# Mutation by mutation across a barstar-domain interface

The target is a barstar (barnase inhibitor) domain-containing protein from the Terrabacteria group.

Target sequence: MTIENDDQAGPQAGGPVGPGIVLLDPASASDPSEVVRVWRNAGWRIFHMAGGADLDAVLTGFGNTLSFPSWYGHNLDALRDCLADVEGDTAVLWTGWQPFQRGNPQDWGRLVDVIGQRLDEDDLDGFAFLLG

Starting binder sequence, a minibinder: MSRFEKILKKLKKKMFEIVKKGEFTLEEKREVVEVLKELLEEVKKEEDEEERRAKAERFRSVAEGFLYYYAEDDPEIREELEELLREVAKQ

A model of the two together, with the target as the first chain:
């Protein structure tokens, strides 16, 4: 008699699909392609962003990953404005966030505030921020 | 908005503040565990089997993320979260 399956014995890759912040478990964080596959199968536009040594690199990563317009300035006000215009159920999977947080704690706090404002806009299309 | 969704939204907001600060006190971690207990009770109250499973999976994802990033170094918190995760697995 089996008493286990993957859902009961361990986390589902990428966690439950839905808006908000998701802290990925170790198995999911080590397999970002599987996370992307799961979220896309659920109808989400999910994009993988890796690394980022400083705030400018991270802001560049957001712009490239989400195809922000050519006049996107690499600053937090511009990120806030562009995230407000992101449509559909959209997720950004960021792997390698902890080294950025450790090396850039003030910039991390400001960045997370901007992301949090978008996450709190329940009237807009869903947005998810996955940390791996 | 259902009570489950209201509690989940508050929990995600608390988790977001954890992510922002990068470190919480034991008391703050206990507060998250109490909100998780409230959320689990809403899972148990759901009478529709399919809806209950969906709520249970959402619970599991949040609890496991918290356990991994912020609770493993606190044996009391770790044990409480693991018990909640075992309990939700029965749903």
């Amino acid at each position: 008699m089996t008493i286990e399956n993957d859902d009961q014995a361990g986390p589902q890759a990428g966690g439950p699909v839905g808006p908000g912040i998701v802290l990925l478990d170790p198995a999911s964080a080590s397999d970002p392609s599987e996370v992307v596959r799961v979220w896309r199968n659920a109808g989400w536009r999910i994009f993988h962003m890796a690394g980022g040594a400083d705030l400018d690199a991270v802001l560049t990563g957001f712009g490239n990953t989400l195809s922000f317009p050519s006049w996107y300035g690499h600053n937090l006000d511009a990120l806030r404005d562009c995230l407000a215009d992101v449509e559909g159920d959209t997720a950004v999977l960021w792997t390698g966030w902890q080294p950025f947080q450790r090396g850039n704690p003030q910039d991390w706090g400001r960045l997370v505030d901007v992301i949090g404002q978008r996450l709190d806009e329940d009237d807009l299309d869903g947005f998810a921020f996955l940390l791996g | 908005m259902s009570r489950f969704e209201k509690i989940l939204k508050k929990l995600k907001k608390k988790m977001f503040e954890i992510v922002k600060k990068g470190e919480f006190t034991l008391e703050e971690k206990r507060e998250v565990v109490e909100v998780l207990k409230e959320l689990l009770e809403e899972v148990k109250k759901e009478e529709d089997e399919e809806e209950r499973r969906a709520k249970a999976e959402r619970f599991r994802s949040v609890a496991e993320g918290f356990l991994y990033y912020y609770a493993e170094d606190d044996p009391e918190i770790r044990e409480e979260l693991e018990e909640l995760l075992r309990e939700v697995a029965k749903q």

The structures are modelled, and each effect on binding is a computer's call, based on how a structure prediction model rated the interface; nothing here is measured, and whether any design really binds is unknown.

## Acidic residues on helices 3 and 1

Take the starting design and make one mutation, E to L at position 57 on the binder's helix 3. Does the variant retain, exceed or fall short of the starting design's predicted binding?

It retains it, near enough, so the starting design remains the best design so far. The binder's E57 makes only slight contact with the target's Q12 and P16, and L57 does little more, grazing Q8 and Q12. Nearby, the binder's V62 now rests against P16, while the salt bridge from the binder's K9 to the target's D122 disappears. A likely reading is that position 57 has too little contact in this pose for its chemistry to matter much.

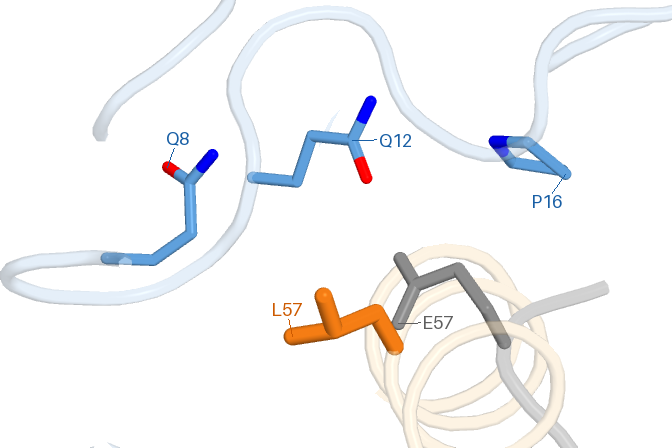
E to L at position 57, with the old side chain in gray, the new one in orange and the target's Q8, Q12 and P16 in blue. Only one of the repeated predictions is pictured each time, with dashes for its possible hydrogen bonds; a bond that most other predictions lack is treated as absent in the text.

Now E to Q at position 5, near the start of the binder's helix 1. Is there any predicted binding penalty?

None, and no bonus either: the prediction is about level, and the starting design stays in place. Neither E5 nor Q5 has a steady contact with the target. The modelled pose does shift, and two contacts go with it: K9's salt bridge with the target's D122, and the binder's S61 resting against P16. With nothing at position 5 touching the target, the contacts give no direct reason for a change, and none of note is predicted.

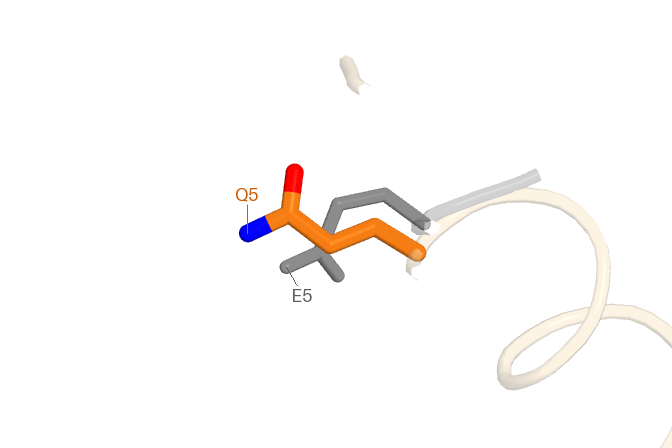
E to Q at position 5, where no target residue is close enough to be drawn.

## The patch around W108 and D113

Further along helix 1, K to M at position 20. Any predicted binding benefit?

None; it's a liability, and the starting design is kept. The binder's K20 lies against the target's V112 and D113 and forms a salt bridge with D113, while its backbone hydrogen-bonds to W108. With M20, the model does not settle on a placement firm enough to read contacts from. Methionine is of similar length but carries no charge, so the loss of the partner for D113 probably accounts for at least part of the drop.

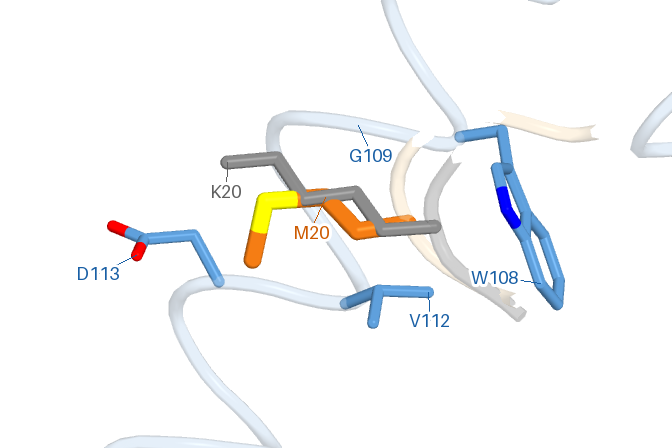
K to M at position 20, with the target's W108, G109, V112 and D113.

## The loop at P16

On helix 3, R to Y at position 58. Does this variant retain, exceed or fall short of the predicted binding of the best design so far?

It exceeds it, and the mutation is carried forward: the design with Y58 is now the best design so far. Both R58 and Y58 sit against the target's P16, so the change is in the kind of contact rather than the partner. An aromatic ring is a good match for a proline's greasy surface, which may be why tyrosine is favored. Elsewhere, the binder's M15 now leans on the target's L23, and S61 hydrogen-bonds to D25.

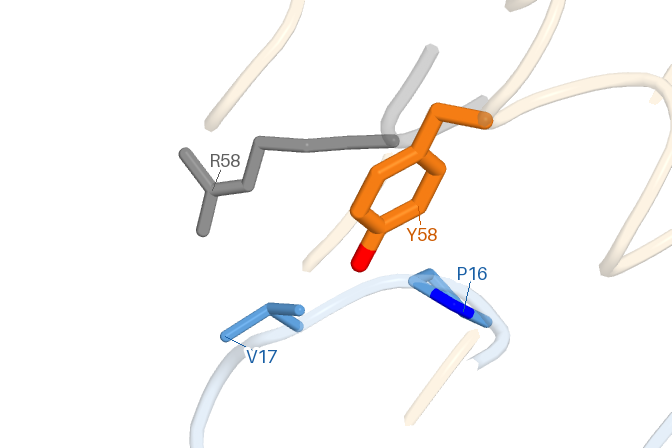
R to Y at position 58, with the target's P16 and V17.

## Back at W108 and D113

Position 20 again, this time K to R. Is there any predicted binding penalty from it?

None, and no bonus: the two designs are predicted to bind about equally well, and the best design so far is unchanged. R20 does what K20 did, lying against the target's V112 and D113 and keeping the salt bridge with D113. Arginine and lysine are both long and positively charged, which plausibly explains the tie. The hydrogen bond from the binder's S61 to the target's D25 drops out, with no visible cost.

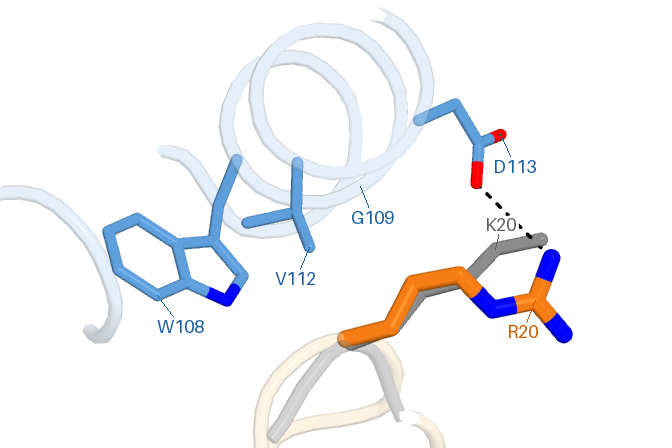
K to R at position 20, with the target's W108, G109, V112 and D113.

Keep that K to R at position 20 and add R to K at position 78, on helix 4. Any predicted binding benefit from the pair?

No benefit, no harm, and the best design so far stands. R20 again holds the salt bridge with the target's D113 and its place against V112. At position 78, neither the arginine nor the lysine has a steady contact with the target, and the swap preserves the positive charge, so a flat result is what one would expect. The S61 hydrogen bond to D25 is missing here too.

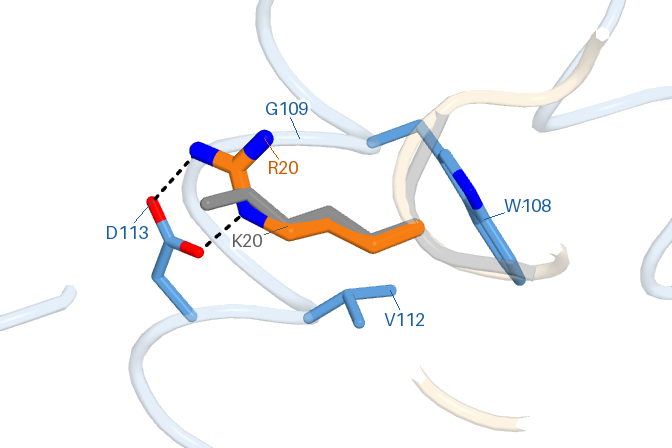
K to R at position 20, in the design that also carries R to K at position 78, with the target's W108, G109, V112 and D113.

## Around the strand residue L23

Two mutations arrive together: M to F at position 15 on helix 1, and G to F at position 65 on helix 3. Does the double variant retain, exceed or fall short of the predicted binding of the best design so far?

It falls short, and neither mutation is kept. Before the change, the binder's M15 rests against the target's L23, and G65 comes just close enough to graze L23, L24 and D25. Afterwards the model gives no placement reliable enough to say what either phenylalanine touches. One possibility is crowding, since a large ring replaces a glycine that has no side chain and already lies near the target. The pair is tested only as a pair, though, so the blame cannot be divided.

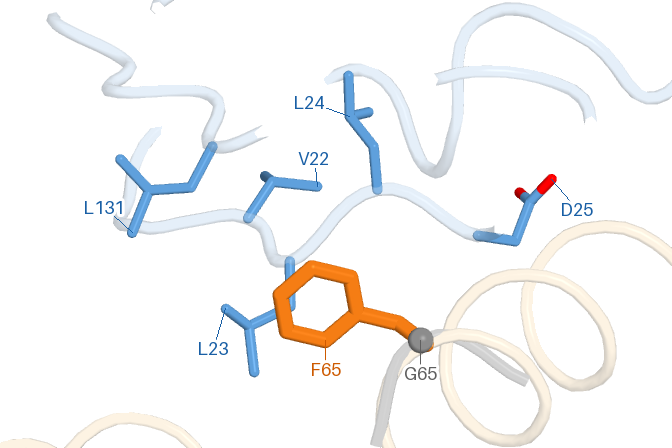
G to F at position 65, the variant laid onto the earlier design's pose, with the target's V22, L23, L24, D25 and L131.

## Helix 3 beside D25

Another pair, both on helix 3: S to I at position 61 and E to R at position 64. Is there any predicted binding penalty?

None; it's a large predicted bonus, and both mutations are carried forward into a new best design so far. The binder's S61 had touched the target's G15 and hydrogen-bonded to D25; I61 instead sits among V35, V38 and W39. E64 had placed a negative charge near the negative D25, while R64 forms salt bridges with D25 and E34. Swapping repulsion for attraction, and a polar group for a greasy one on a greasy patch, fits the gain, though this test cannot say which counts for more.

The pose also shifts. The binder's F4 and K55 now reach P16, K12 reaches P19, and Y58 lies against V17, G18 and W39.

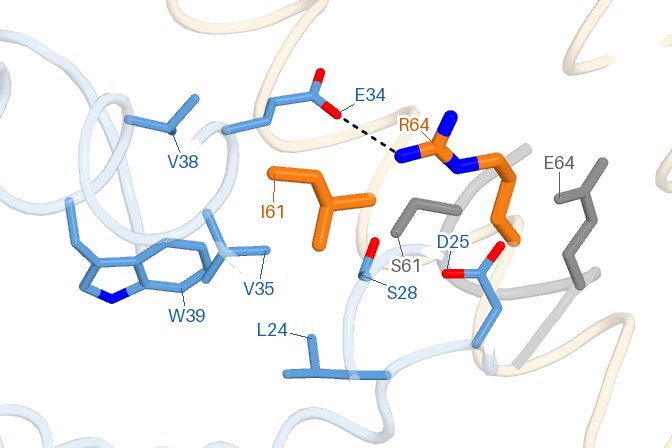
S to I at position 61 and E to R at position 64, with the target's L24, D25, S28, E34, V35, V38 and W39.

## Helix 3 over V17, W39 and the acidic pair

In this new pose, K to L at position 55 is combined with Y to R at position 58. Any predicted binding benefit?

None. It's a liability, and the best design so far keeps K55 and Y58. L55 loses K55's contact with the target's P16. R58 holds on to V17 and its side chain hydrogen-bonds to that residue's backbone, but the contacts with G18 and W39 are gone. The binder's E57 also loses its salt bridge with R37 and its contact with V38. Losing the aromatic ring beside W39 may be part of the problem, but the two mutations are not separated here.

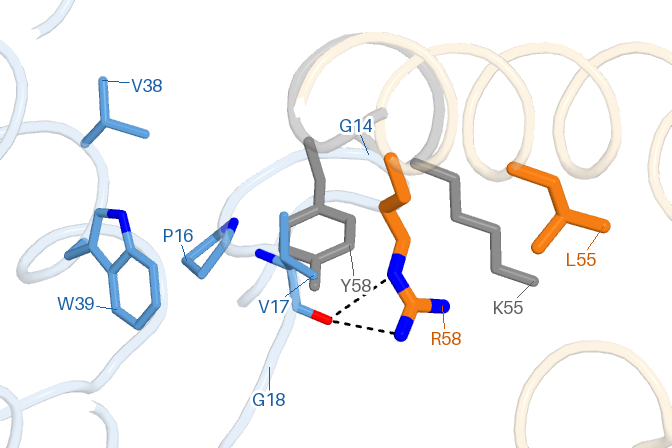
Y to R at position 58 and K to L at position 55, with the target's G14, P16, V17, G18, V38 and W39.

Next, R to Y at position 64, alone. Does it retain, exceed or fall short of the predicted binding of the best design so far?

It falls far short, and R64 stays. The arginine's salt bridges with the target's D25 and E34 vanish, and Y64 only grazes D25. Tyrosine is large and can hydrogen-bond, but it has no positive charge to offer two acidic residues, which is the likeliest reason for so steep a fall. The pose shifts as well: F4 and K55 leave P16, and E57 loses its salt bridge with R37.

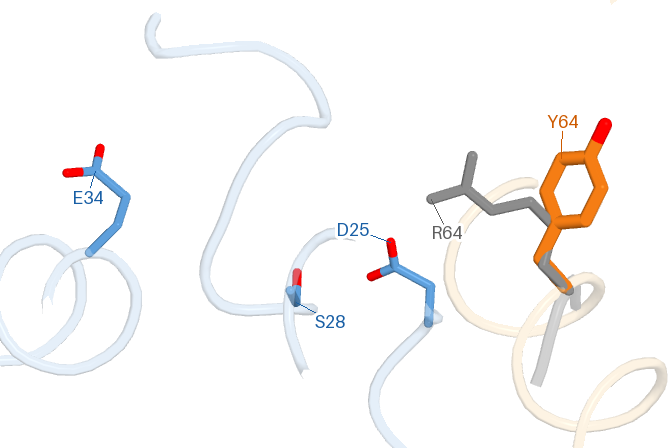
R to Y at position 64, with the target's D25, S28 and E34.

Back to position 58, with Y to Q as the only mutation. Is there any predicted binding penalty?

Yes, a penalty, and Y58 is kept. Q58 is not idle: it still touches the target's V17, and its side chain hydrogen-bonds to the backbone of G14 and P16. What it gives up is the contact with G18 and W39. The shifted pose even gains some contacts, including a salt bridge from the binder's K9 to D122, but loses F4 and K55 from P16 and the E57 salt bridge with R37. It seems that polar contacts here do not make up for the missing aromatic ring.

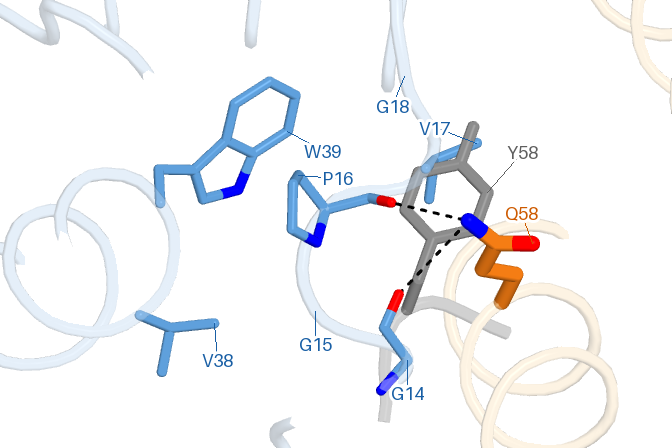
Y to Q at position 58, with the target's G14, G15, P16, V17, G18, V38 and W39.

## K12 and the turn at P19 and G20

On helix 1, K to Q at position 12 is paired with Y to R at position 58. Any predicted binding benefit?

None; the pair is a serious liability, and the best design so far is unchanged. The binder's K12 lies against the target's P19 and G20, and its side chain hydrogen-bonds to the backbone of L119. Q12 brushes several residues from V17 to V22 without a firm hold on any. R58 again keeps V17, with hydrogen bonds to the backbone of P16 and V17, and again loses G18 and W39. Glutamine is shorter than lysine and uncharged, which may weaken its grip, but the share owed to each mutation is unknown.

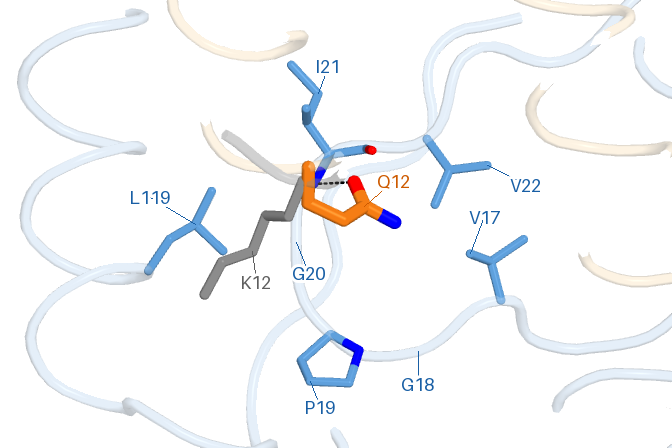
K to Q at position 12, with the target's V17, G18, P19, G20, I21, V22 and L119.

Position 12 once more, now K to V, together with Y to M at position 68 on helix 3. Does this variant retain, exceed or fall short of the predicted binding of the best design so far?

It falls short, and both original residues stay. V12 keeps only G20, losing P19 and the hydrogen bond to L119's backbone, as a short side chain with no polar group would. M68, by contrast, rests on the same target residues as Y68 did, D25 and P26. That makes position 12 the more likely culprit, though not a proven one, since the binder's R64 also loses its salt bridge with E34.

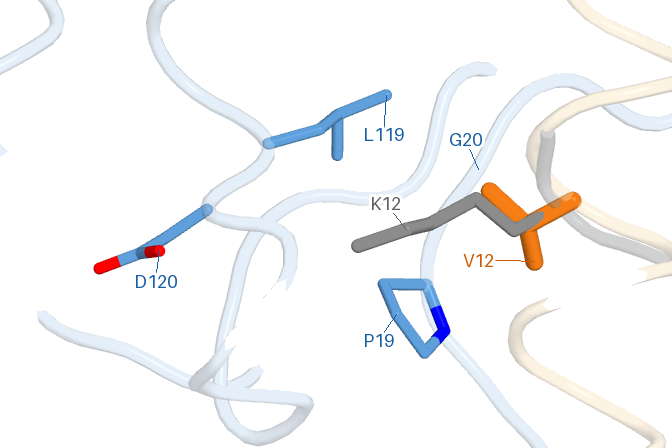
K to V at position 12, with the target's P19, G20, L119 and D120.

## The greasy surface of V35, V38 and W39

Two helix 3 mutations: I to V at position 61 and Y to K at position 70. Is there any predicted binding penalty?

Yes, a penalty, and neither is kept. I61 sits against the target's V35, V38 and W39, while V61 merely skims V22 and L23. At position 70, the tyrosine's contact with L23 is lost and the lysine finds no steady partner. Valine is greasy too but smaller, so it may fill this spot less well; the exchange of an aromatic residue for a charged one beside L23 could matter just as much.

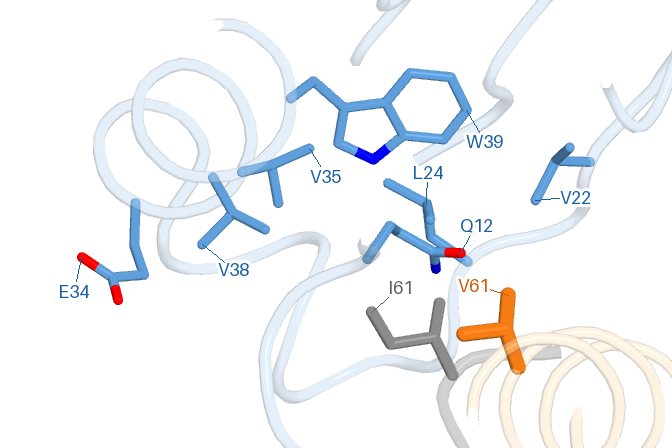
I to V at position 61, with the target's Q12, V22, L24, E34, V35, V38 and W39.

Now F to V at position 16 on helix 1, along with Y to W at position 58. Any predicted binding benefit from the pair?

No benefit, no harm: the prediction is about even, and the best design so far stays as it is. W58 still lies against the target's V17 and W39, giving up only G18. V16 keeps G116, trades V112 for I21, and remains greasy. The simplest inference is that each swap preserves the character of its contact, though a small gain and a small loss could also be cancelling out.

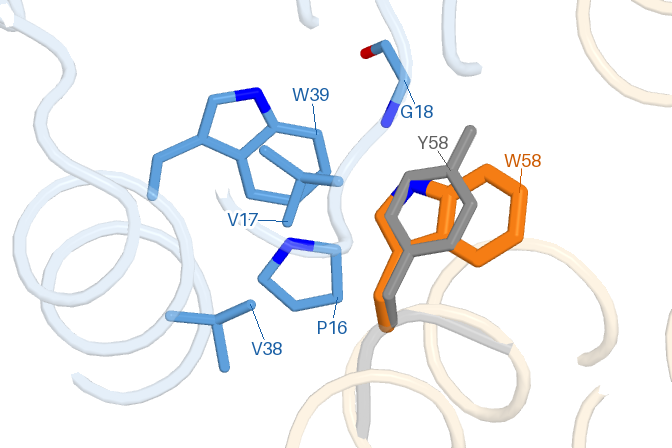
Y to W at position 58, with the target's P16, V17, G18, V38 and W39.

## The start of helix 1

E to Q at position 5 returns, this time in the current pose rather than the starting one. Does it retain, exceed or fall short of the predicted binding of the best design so far?

It exceeds it, and Q5 is carried forward into a new best design so far. E5 has no steady contact with the target, whereas Q5 rests against G14 and its side chain hydrogen-bonds to the backbone of G15. An uncharged polar side chain probably suits this stretch of exposed backbone. The same mutation made no real difference in the starting design, where Q5 touched nothing, so its value appears to depend on the pose. One contact is lost, the backbone hydrogen bond from the binder's V19 to W108.

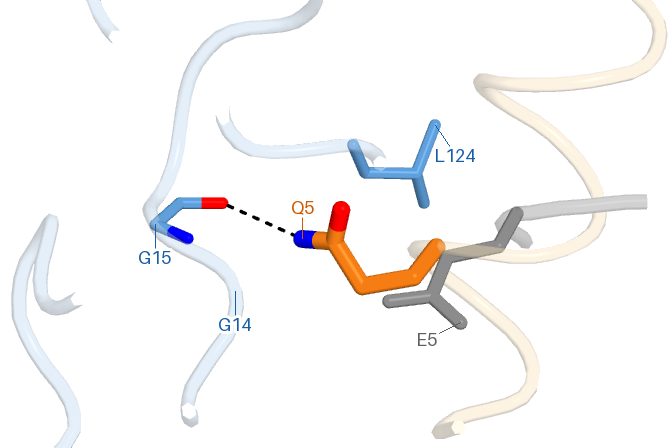
E to Q at position 5, with the target's G14, G15 and L124.

## Position 61 revisited

Last on helix 3, I to S at position 61, by itself. Is there any predicted binding penalty?

Yes, a severe one, and I61 stays. The isoleucine's contacts with the target's V35, V38 and W39 all go, and S61 finds no steady replacement. Serine is small and polar, a poor filler for a greasy patch. The pose shifts too, taking Q5 off G14 and G15 and the binder's L8 off G18.

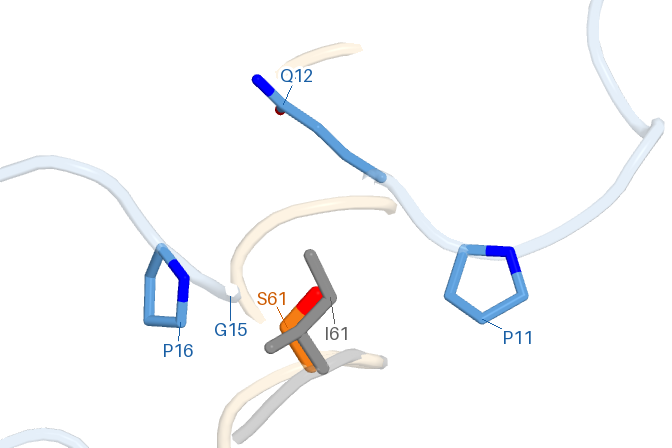
I to S at position 61, the old binder laid onto the new pose, with the target's P11, Q12, G15 and P16.

## The best design overall

The best design overall is the starting sequence with four mutations: E to Q at position 5, R to Y at 58, S to I at 61 and E to R at 64. It is predicted to bind far better than the starting design, through an interface the model places with confidence.

Final binder sequence: MSRFQKILKKLKKKMFEIVKKGEFTLEEKREVVEVLKELLEEVKKEEDEEERRAKAEYFRIVARGFLYYYAEDDPEIREELEELLREVAKQ

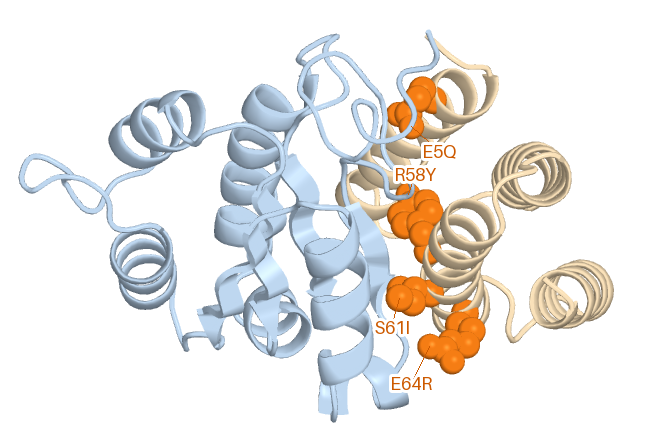
The whole final complex, with the target in pale blue, the binder in pale orange and the side chains that differ from the start as orange spheres.

## What this target wants from a binder

The predictions favor a helix 3 that matches the target's surface residue by residue. Position 61 wants a bulky greasy side chain against V35, V38 and W39: serine alone is far worse, and valine also loses ground, though in company with another mutation. Position 64 wants a positive charge between D25 and E34; tyrosine alone is far worse there. Position 58 wants an aromatic ring over V17 and W39. Tyrosine beats arginine in the starting pose and glutamine in the later one, and tryptophan holds level alongside a second mutation.

On helix 1, position 20 wants a positive charge beside D113, and lysine and arginine serve equally well. Position 12 probably wants its lysine, since both replacements come with losses, but neither is tested alone. Position 5 favors glutamine only once the pose brings it to G14 and G15.

The things to avoid are negative charge near D25, small or polar residues at position 61, and giving up the ring at 58 for extra hydrogen bonds. The cautions about 15, 55, 65 and 70 are weaker, because each is changed only alongside another mutation. Counting contacts is also a poor guide: the K9 salt bridge with D122 disappears without a predicted cost and returns in a weaker design.